A lone arginine stands out in this binding site, the only positively charged side chain on a surface where glutamates border a patch of leucine, alanine and methionine. The target is the BRCT domain of DNA ligase from Brevibacillus brevis, and the binder is a nanobody (VHH). Every structure and every effect on binding described here is computed rather than measured.

Target sequence: GADLPFSGKTIVLTGTLTQMSRQEAEEAIARLGGKVTGSVSKKTDLVIAGEKAGSKLEKAEKLGVAVMDEAGFLQVLESNA

Starting nanobody: QVQLVETGGGLVQPGGSLRLSCAASGFTFRIFGMGWARQVPGKGLEWVSRIKPGGKTYYQDSVKGRFTISRDNAKSTVYLQMNSLKPEDTAVYYCAKLWYGYYSRASLWGQGTQVTVSS

Here is the predicted structure of the unmutated complex.
Amino acid sequence: GADLPFSGKTIVLTGTLTQMSRQEAEEAIARLGGKVTGSVSKKTDLVIAGEKAGSKLEKAEKLGVAVMDEAGFLQVLESNA
Amino acid sequence: QVQLVETGGGLVQPGGSLRLSCAASGFTFRIFGMGWARQVPGKGLEWVSRIKPGGKTYYQDSVKGRFTISRDNAKSTVYLQMNSLKPEDTAVYYCAKLWYGYYSRASLWGQGTQVTVSS
Repeated sequence: GADLPFSGKTIVLTGTLTQMSRQEAEEAIARLGGKVTGSVSKKTDLVIAGEKAGSKLEKAEKLGVAVMDEAGFLQVLESNA
Repeated sequence: QVQLVETGGGLVQPGGSLRLSCAASGFTFRIFGMGWARQVPGKGLEWVSRIKPGGKTYYQDSVKGRFTISRDNAKSTVYLQMNSLKPEDTAVYYCAKLWYGYYSRASLWGQGTQVTVSS
């Protein structure tokens, strides 16, 4: 519902996650109310960055888009498991 | 790297007991559901038991009261205690990691361990 951690947020995944596949992460985000998109823009609410994140992370920083690392993402998942 | 390793299978007489262990590595074990499925010759793959991250359990009717699933999050290990074994329990038993928030969808399988219940 409205109290889900990613409710109403447009999220971009970048880099390599070590704890789950990209597809599993996308479905977890969807279950927690978020929408995953492929490109970073000013409308992006959050970038979740795994290892070796590249140009999408750089674009997020230039546009002032919030960034969460994998540890932070896993903490959100754990709290809502 | 992500893996599940089953141990504890073997040959046992009817009425006997076995304890299967599944050691998980390479992922955050405590946030995922886990389960045991078995492949009975001629019948395909069926779920035996599943356990939620918080410890709630589910069992197929044919094993309820005889089998107990448990997990130790500190050791990243899930167990299946199998008591009062019957010949129809003969199967390859597979450990499974479930998709986050799912109870019927495996994202990773172990290699399997053979359980044979015979005189």

Residues are numbered sequentially along each chain, without an antibody numbering scheme. At the start, the nanobody's CDR1 meets target Gln19, Leu77 and Glu78, and its CDR2 touches the terminal Ala81. CDR3 lies along the target helix carrying Glu24, Glu27 and that arginine, Arg31. All swaps are in the nanobody, and each trial builds on the best design so far.

## Trial 1: The base of CDR3

K97Y is predicted to impair binding severely. Binder Lys97 forms a salt bridge with target Glu24 in the starting design, and with tyrosine there the nanobody has no reliable placement. Losing the charge, having to fit a bulky ring, or both could be responsible. The starting design stays.

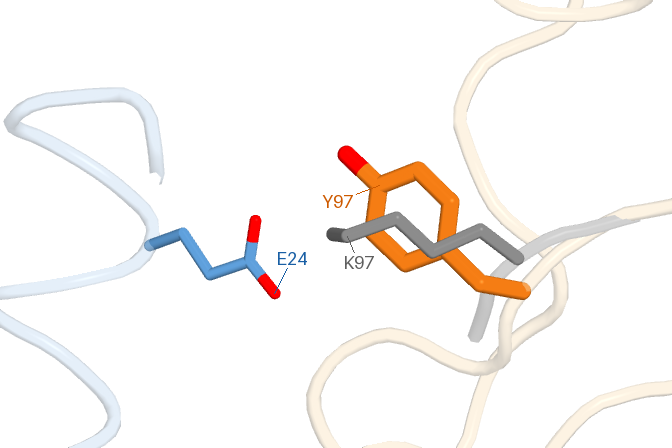
K97Y near target Glu24, with the variant laid onto the earlier pose, the old side chain in gray, the new one in orange and the target in blue. Each close-up shows one of several predicted models, with close polar atoms joined by dashes; the discussion ignores those that don't recur across predictions.

## Trial 2: A ring at position 31

I31F, in CDR1, is expected to make a much weaker binder. Binder Ile31 rests against target Leu77 and Glu78, whereas the variant's pose is too uncertain to interpret. Phenylalanine is also hydrophobic, so the likely difficulty is size or shape: a broad, rigid ring may not fit against this helix. Isoleucine is retained.

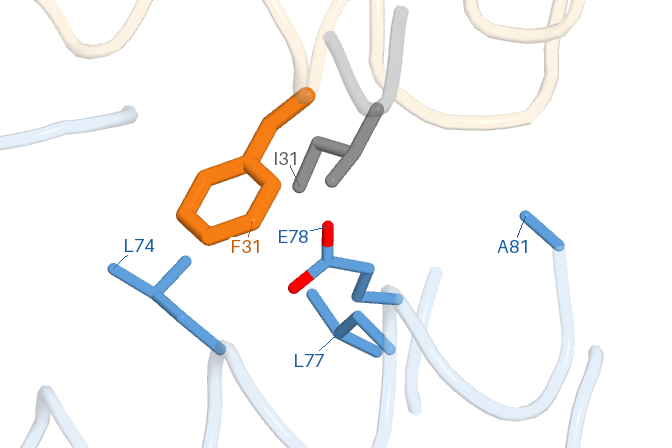
I31F beside target Leu74, Leu77, Glu78 and Ala81.

## Trial 3: Positions 30 and 99

R30K+W99Q gives a predicted loss and is set aside. Before the swaps, Arg30 in CDR1 lies against target Glu78 and forms a salt bridge with it, while Trp99 in CDR3 covers target Gln23, Glu24 and Glu27. Lysine keeps the charge, but glutamine gives up the large aromatic surface, making it the likelier cause on chemical grounds. With no dependable model of the complex and both swaps made together, that remains a guess.

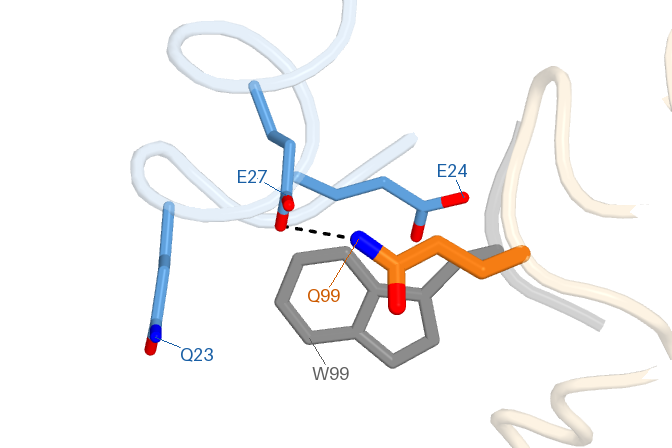
W99Q beside target Gln23, Glu24 and Glu27.

## Trial 4: A hydroxyl at position 101

G101S is expected to enhance affinity. Gly101 in CDR3 hydrogen-bonds through its backbone to target Arg31. Serine keeps that bond and adds hydrogen bonds to the backbone of target Glu27 and Ala28, plausibly because a small hydroxyl can approach the helix closely.

Other parts of the interface shift and may contribute. Binder Phe27 now meets target Gln19, binder Phe32 meets target Met20, and binder Lys97 bonds to the Gln19 backbone, while binder Tyr102 loses its packing against Arg31. This becomes the best design so far.

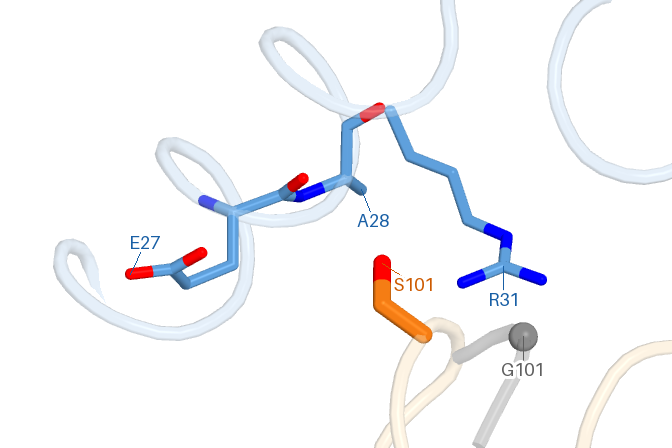
G101S with target Glu27, Ala28 and Arg31.

## Trial 5: Histidine in CDR1

F27H is predicted to impair binding. Binder Phe27 leans on Gln19 in a target loop, but histidine only grazes it. The smaller, more polar ring seems to cover the glutamine less well, and the swap is not kept.

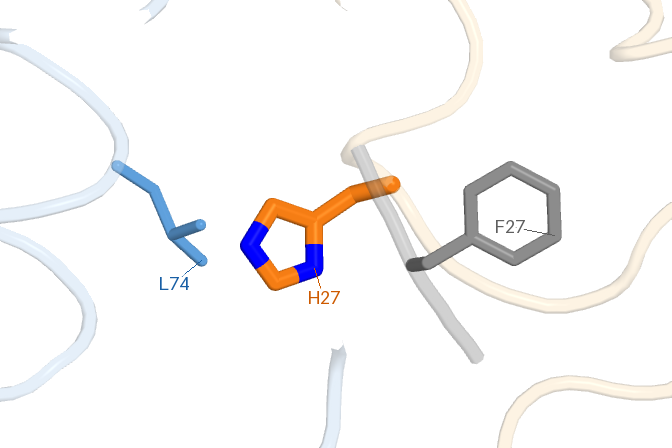
F27H near target Leu74, with the old binder laid onto the new pose.

## Trial 6: An amide at position 30

R30N leaves predicted affinity essentially unchanged. The packing and salt bridge between binder Arg30 and target Glu78 give way to a hydrogen bond from asparagine. A neutral polar partner apparently serves about as well here, perhaps because water competes with the ion pair. The best design so far keeps Arg30.

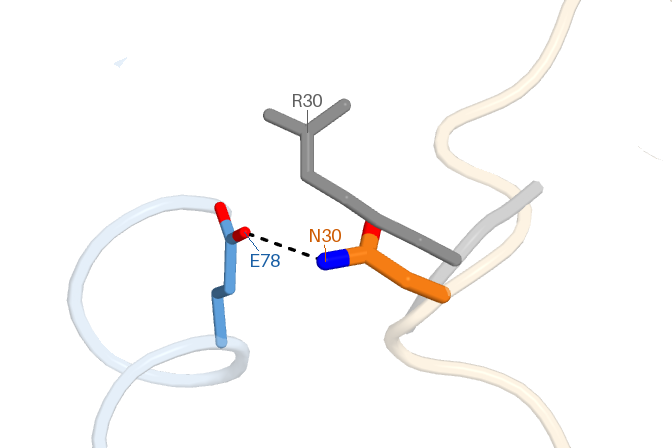
R30N opposite target Glu78.

## Trial 7: Swaps in CDR2 and CDR3

K56S+Y102E is expected to be a stronger binder, and both swaps are carried forward. Position 56 in CDR2 makes no lasting contact with the target as either lysine or serine. In CDR3, Tyr102 lies against target Glu27 and hydrogen-bonds to it, whereas Glu102 puts a negative charge near that same acid. Binder Ser101 also loses its bonds to the backbone of target Glu27 and Ala28.

These contacts do not explain the predicted gain, and neither swap can be credited alone.

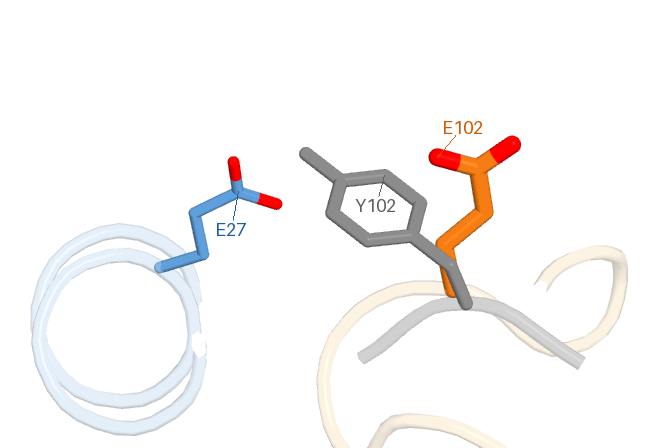
Y102E next to target Glu27.

## Trial 8: Positions 31 and 103

A large predicted loss follows from I31N+Y103E, so neither swap is kept. Binder Ile31 sits against target Leu77 and Glu78, and Tyr103 in CDR3 only brushes target Arg31. The variant cannot be placed with confidence. A polar amide would be a poor partner for the leucine, but another acid in CDR3 could also be costly near the target's glutamates, and this trial cannot separate the effects.

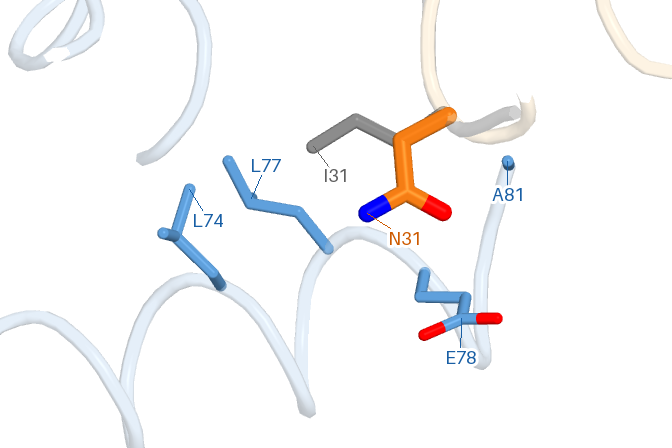
I31N with target Leu74, Leu77, Glu78 and Ala81, the variant laid onto the earlier pose.

## Trial 9: Leucine at position 100

Y100L is expected to reduce affinity sharply. Tyr100 in CDR3 nestles among target Ala28, Arg31, Leu32, Leu77 and Ala81. It also hydrogen-bonds to the backbone of target Leu77 and Asn80, while its own backbone bonds to Arg31, so it links both helices of the site.

No trustworthy pose emerges for leucine. It is shorter and has no hydroxyl, which suggests that hydrophobicity alone cannot replace the reach and hydrogen bonding of tyrosine. Tyr100 stays.

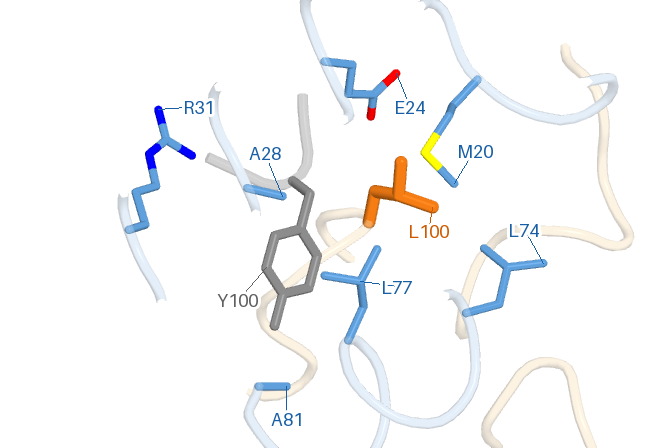
Y100L among target residues including Ala28, Arg31, Leu77 and Ala81.

## Trial 10: Arginine at position 101

With S101R, binding is predicted to stay about the same. Binder Ser101 rests on target Glu27, while the longer arginine reaches the backbone of target Asn80 for a hydrogen bond. Binder Glu102 gains packing against target Arg31, and binder Ser107 bonds to target Glu24.

In exchange, binder Arg105 comes near the like charge of Arg31, and binder Phe27, Phe32 and Lys97 lose their contacts with target Gln19 and Met20. The changes appear to cancel, and serine is retained.

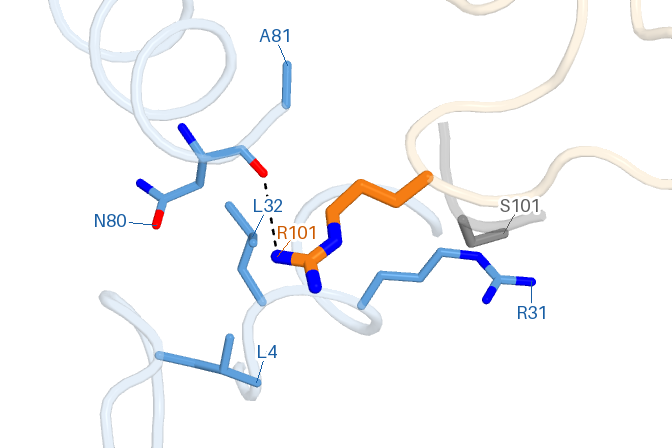
S101R near target Arg31, Leu32, Asn80 and Ala81, with the old binder laid onto the new pose.

## Trial 11: Histidine at position 99

W99H is expected to be a far weaker binder. Binder Trp99 spans target Gln23, Glu24 and Glu27, but histidine reaches only Glu24. Although these target residues have polar tips, their methylene groups offer a surface that a broad indole can cover, and losing that coverage probably matters. A regained hydrogen bond from binder Ser101 to the backbone of target Ala28 does not compensate, and Trp99 stays.

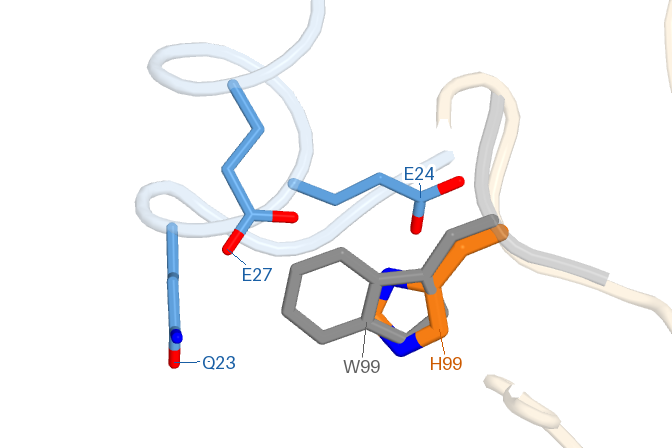
W99H against target Gln23, Glu24 and Glu27.

## Trial 12: Neighbouring aromatics in CDR3

W99F+Y100L is predicted to impair binding greatly and is dropped. The swaps shrink the ring covering target Gln23, Glu24 and Glu27 and remove the tyrosine that links the helices, leaving the bound arrangement uncertain. Since Y100L alone already gives a large predicted loss, this says little about phenylalanine at position 99.

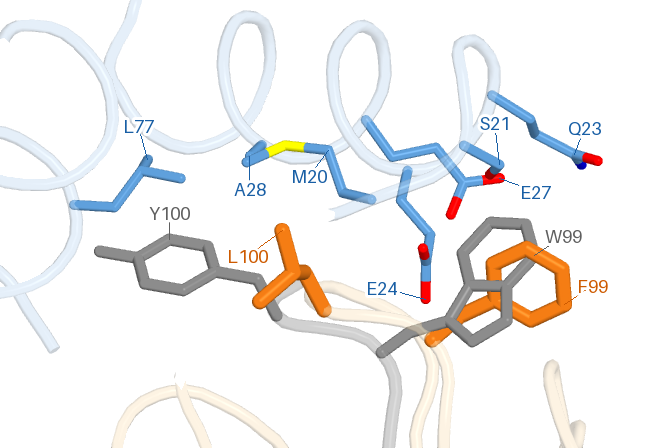
W99F+Y100L with target residues including Gln23, Glu24, Glu27, Ala28 and Leu77.

## Trial 13: A pair of serines

F27S+W99S is expected to reduce affinity and is not kept. Binder Ser27 replaces ring packing on target Gln19 with hydrogen bonds, while neighbouring Thr28 trades its own hydrogen bonds to Gln19 for packing. Of the helix surface that tryptophan covers, binder Ser99 only skims target Glu27. Binder Phe32 also leaves target Met20.

New contacts, from binder Ile31 to target Leu74 and from binder Ser107 to target Glu24, may help explain why the predicted loss is smaller than with W99H. The share of each swap is unresolved.

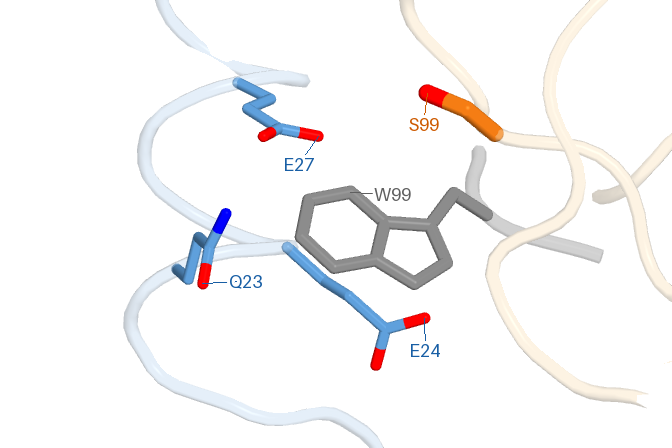
W99S beside target Gln23, Glu24 and Glu27.

## Trial 14: Aliphatic swaps at 31 and 99

I31L+W99V brings a large predicted loss. Binder Leu31 still lies against target Leu77 and Glu78, but binder Val99 gives up the tryptophan's contacts and makes only glancing contact with target Arg31. Binder Arg105 now sits near that positive charge, and binder Phe32 and Lys97 lose their contacts with target Met20 and Gln19, respectively. The pattern points toward position 99, although a cost from leucine cannot be excluded. Neither swap is carried forward.

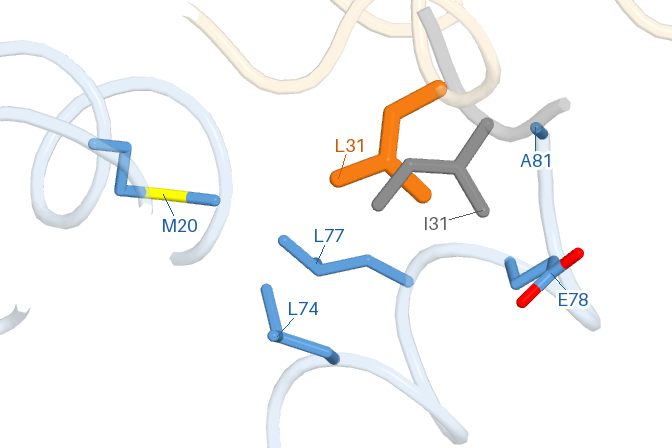
I31L with target Met20, Leu74, Leu77, Glu78 and Ala81.

## Trial 15: Valine at position 31

I31V is predicted to improve binding and joins the best design so far. Binder Val31 touches target Leu77 and Glu78 just as isoleucine does, so the contacts alone do not explain the gain. Valine keeps the beta branch with one carbon fewer and may fit a tight space more easily, which would agree with the predicted loss for phenylalanine.

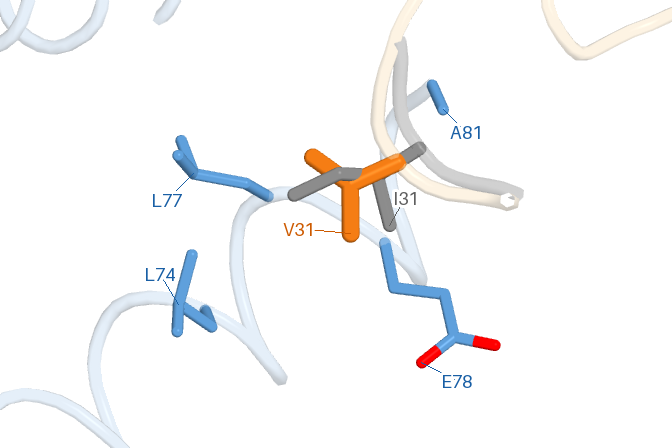
I31V beside target Leu74, Leu77, Glu78 and Ala81.

## Trial 16: Position 27 in a new background

F27H, now alongside Val31, Ser56 and Glu102, is expected to make a much weaker binder. Histidine again keeps only a faint contact with target Gln19. Binder Lys97 loses its bond to the Gln19 backbone, binder Tyr100 its packing on target Arg31, and binder Ser101 a hydrogen bond to target Glu27.

Binder Val2 now meets Gln19 and binder Glu102 forms a salt bridge with Arg31, but these do not make up the difference. The disturbance of CDR3 may be why the predicted cost is greater than in trial 5. Phe27 stays.

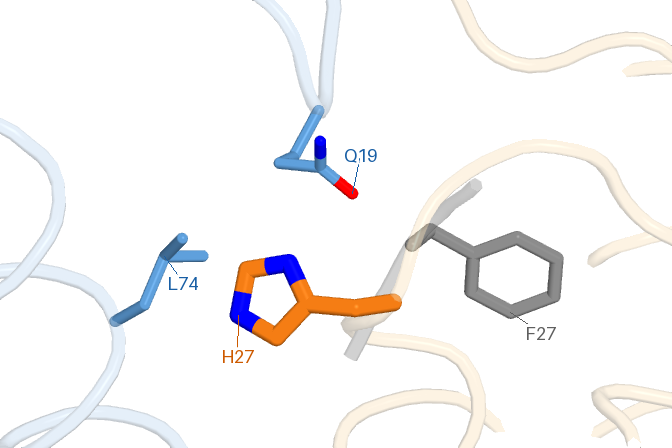
F27H with target Gln19 and Leu74.

## The final design and what the target wants

The best design overall comes from trial 15. It carries I31V+K56S+G101S+Y102E and is expected to be a much stronger binder than the starting nanobody.

Final nanobody: QVQLVETGGGLVQPGGSLRLSCAASGFTFRVFGMGWARQVPGKGLEWVSRIKPGGSTYYQDSVKGRFTISRDNAKSTVYLQMNSLKPEDTAVYYCAKLWYSEYSRASLWGQGTQVTVSS

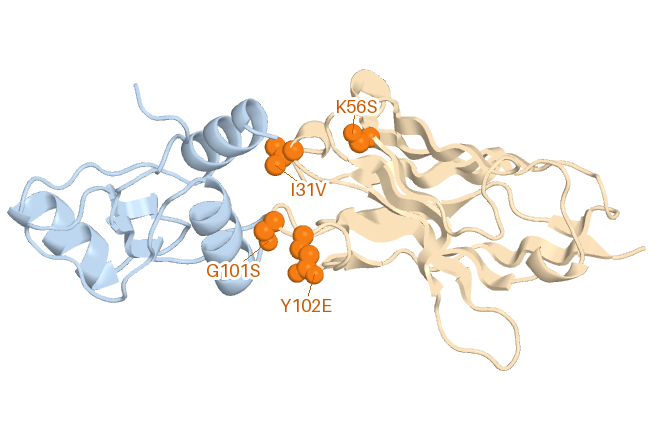
The final complex, with the target in pale blue, the binder in pale orange and the side chains of I31V+K56S+G101S+Y102E as orange spheres.

The predictions favor an interface built on large aromatics in CDR3: Trp99 to cover target Gln23, Glu24 and Glu27, and Tyr100 to pack and hydrogen-bond between the helices. Next to them, serine is preferred to glycine at binder position 101, and arginine does about as well as serine. In CDR1, they favor a compact hydrophobic residue at 31, with valine the best of those tried against target Leu77, and phenylalanine over histidine at 27 against target Gln19.

Charge matters unevenly in these models. Binder position 30 can meet target Glu78 with either arginine or asparagine. Lysine is strongly preferred to tyrosine at 97, although in the final complex it bonds to the backbone of target Gln19 rather than pairing with Glu24. Binder Ser56 and Glu102 are supported only as a pair, for reasons the contacts leave open.

The predictions argue against shrinking the aromatics at 99 and 100, putting a bulky ring at 31 or 97, or placing histidine at 27. A polar residue at 31 is also suspect, though it appears only together with another swap.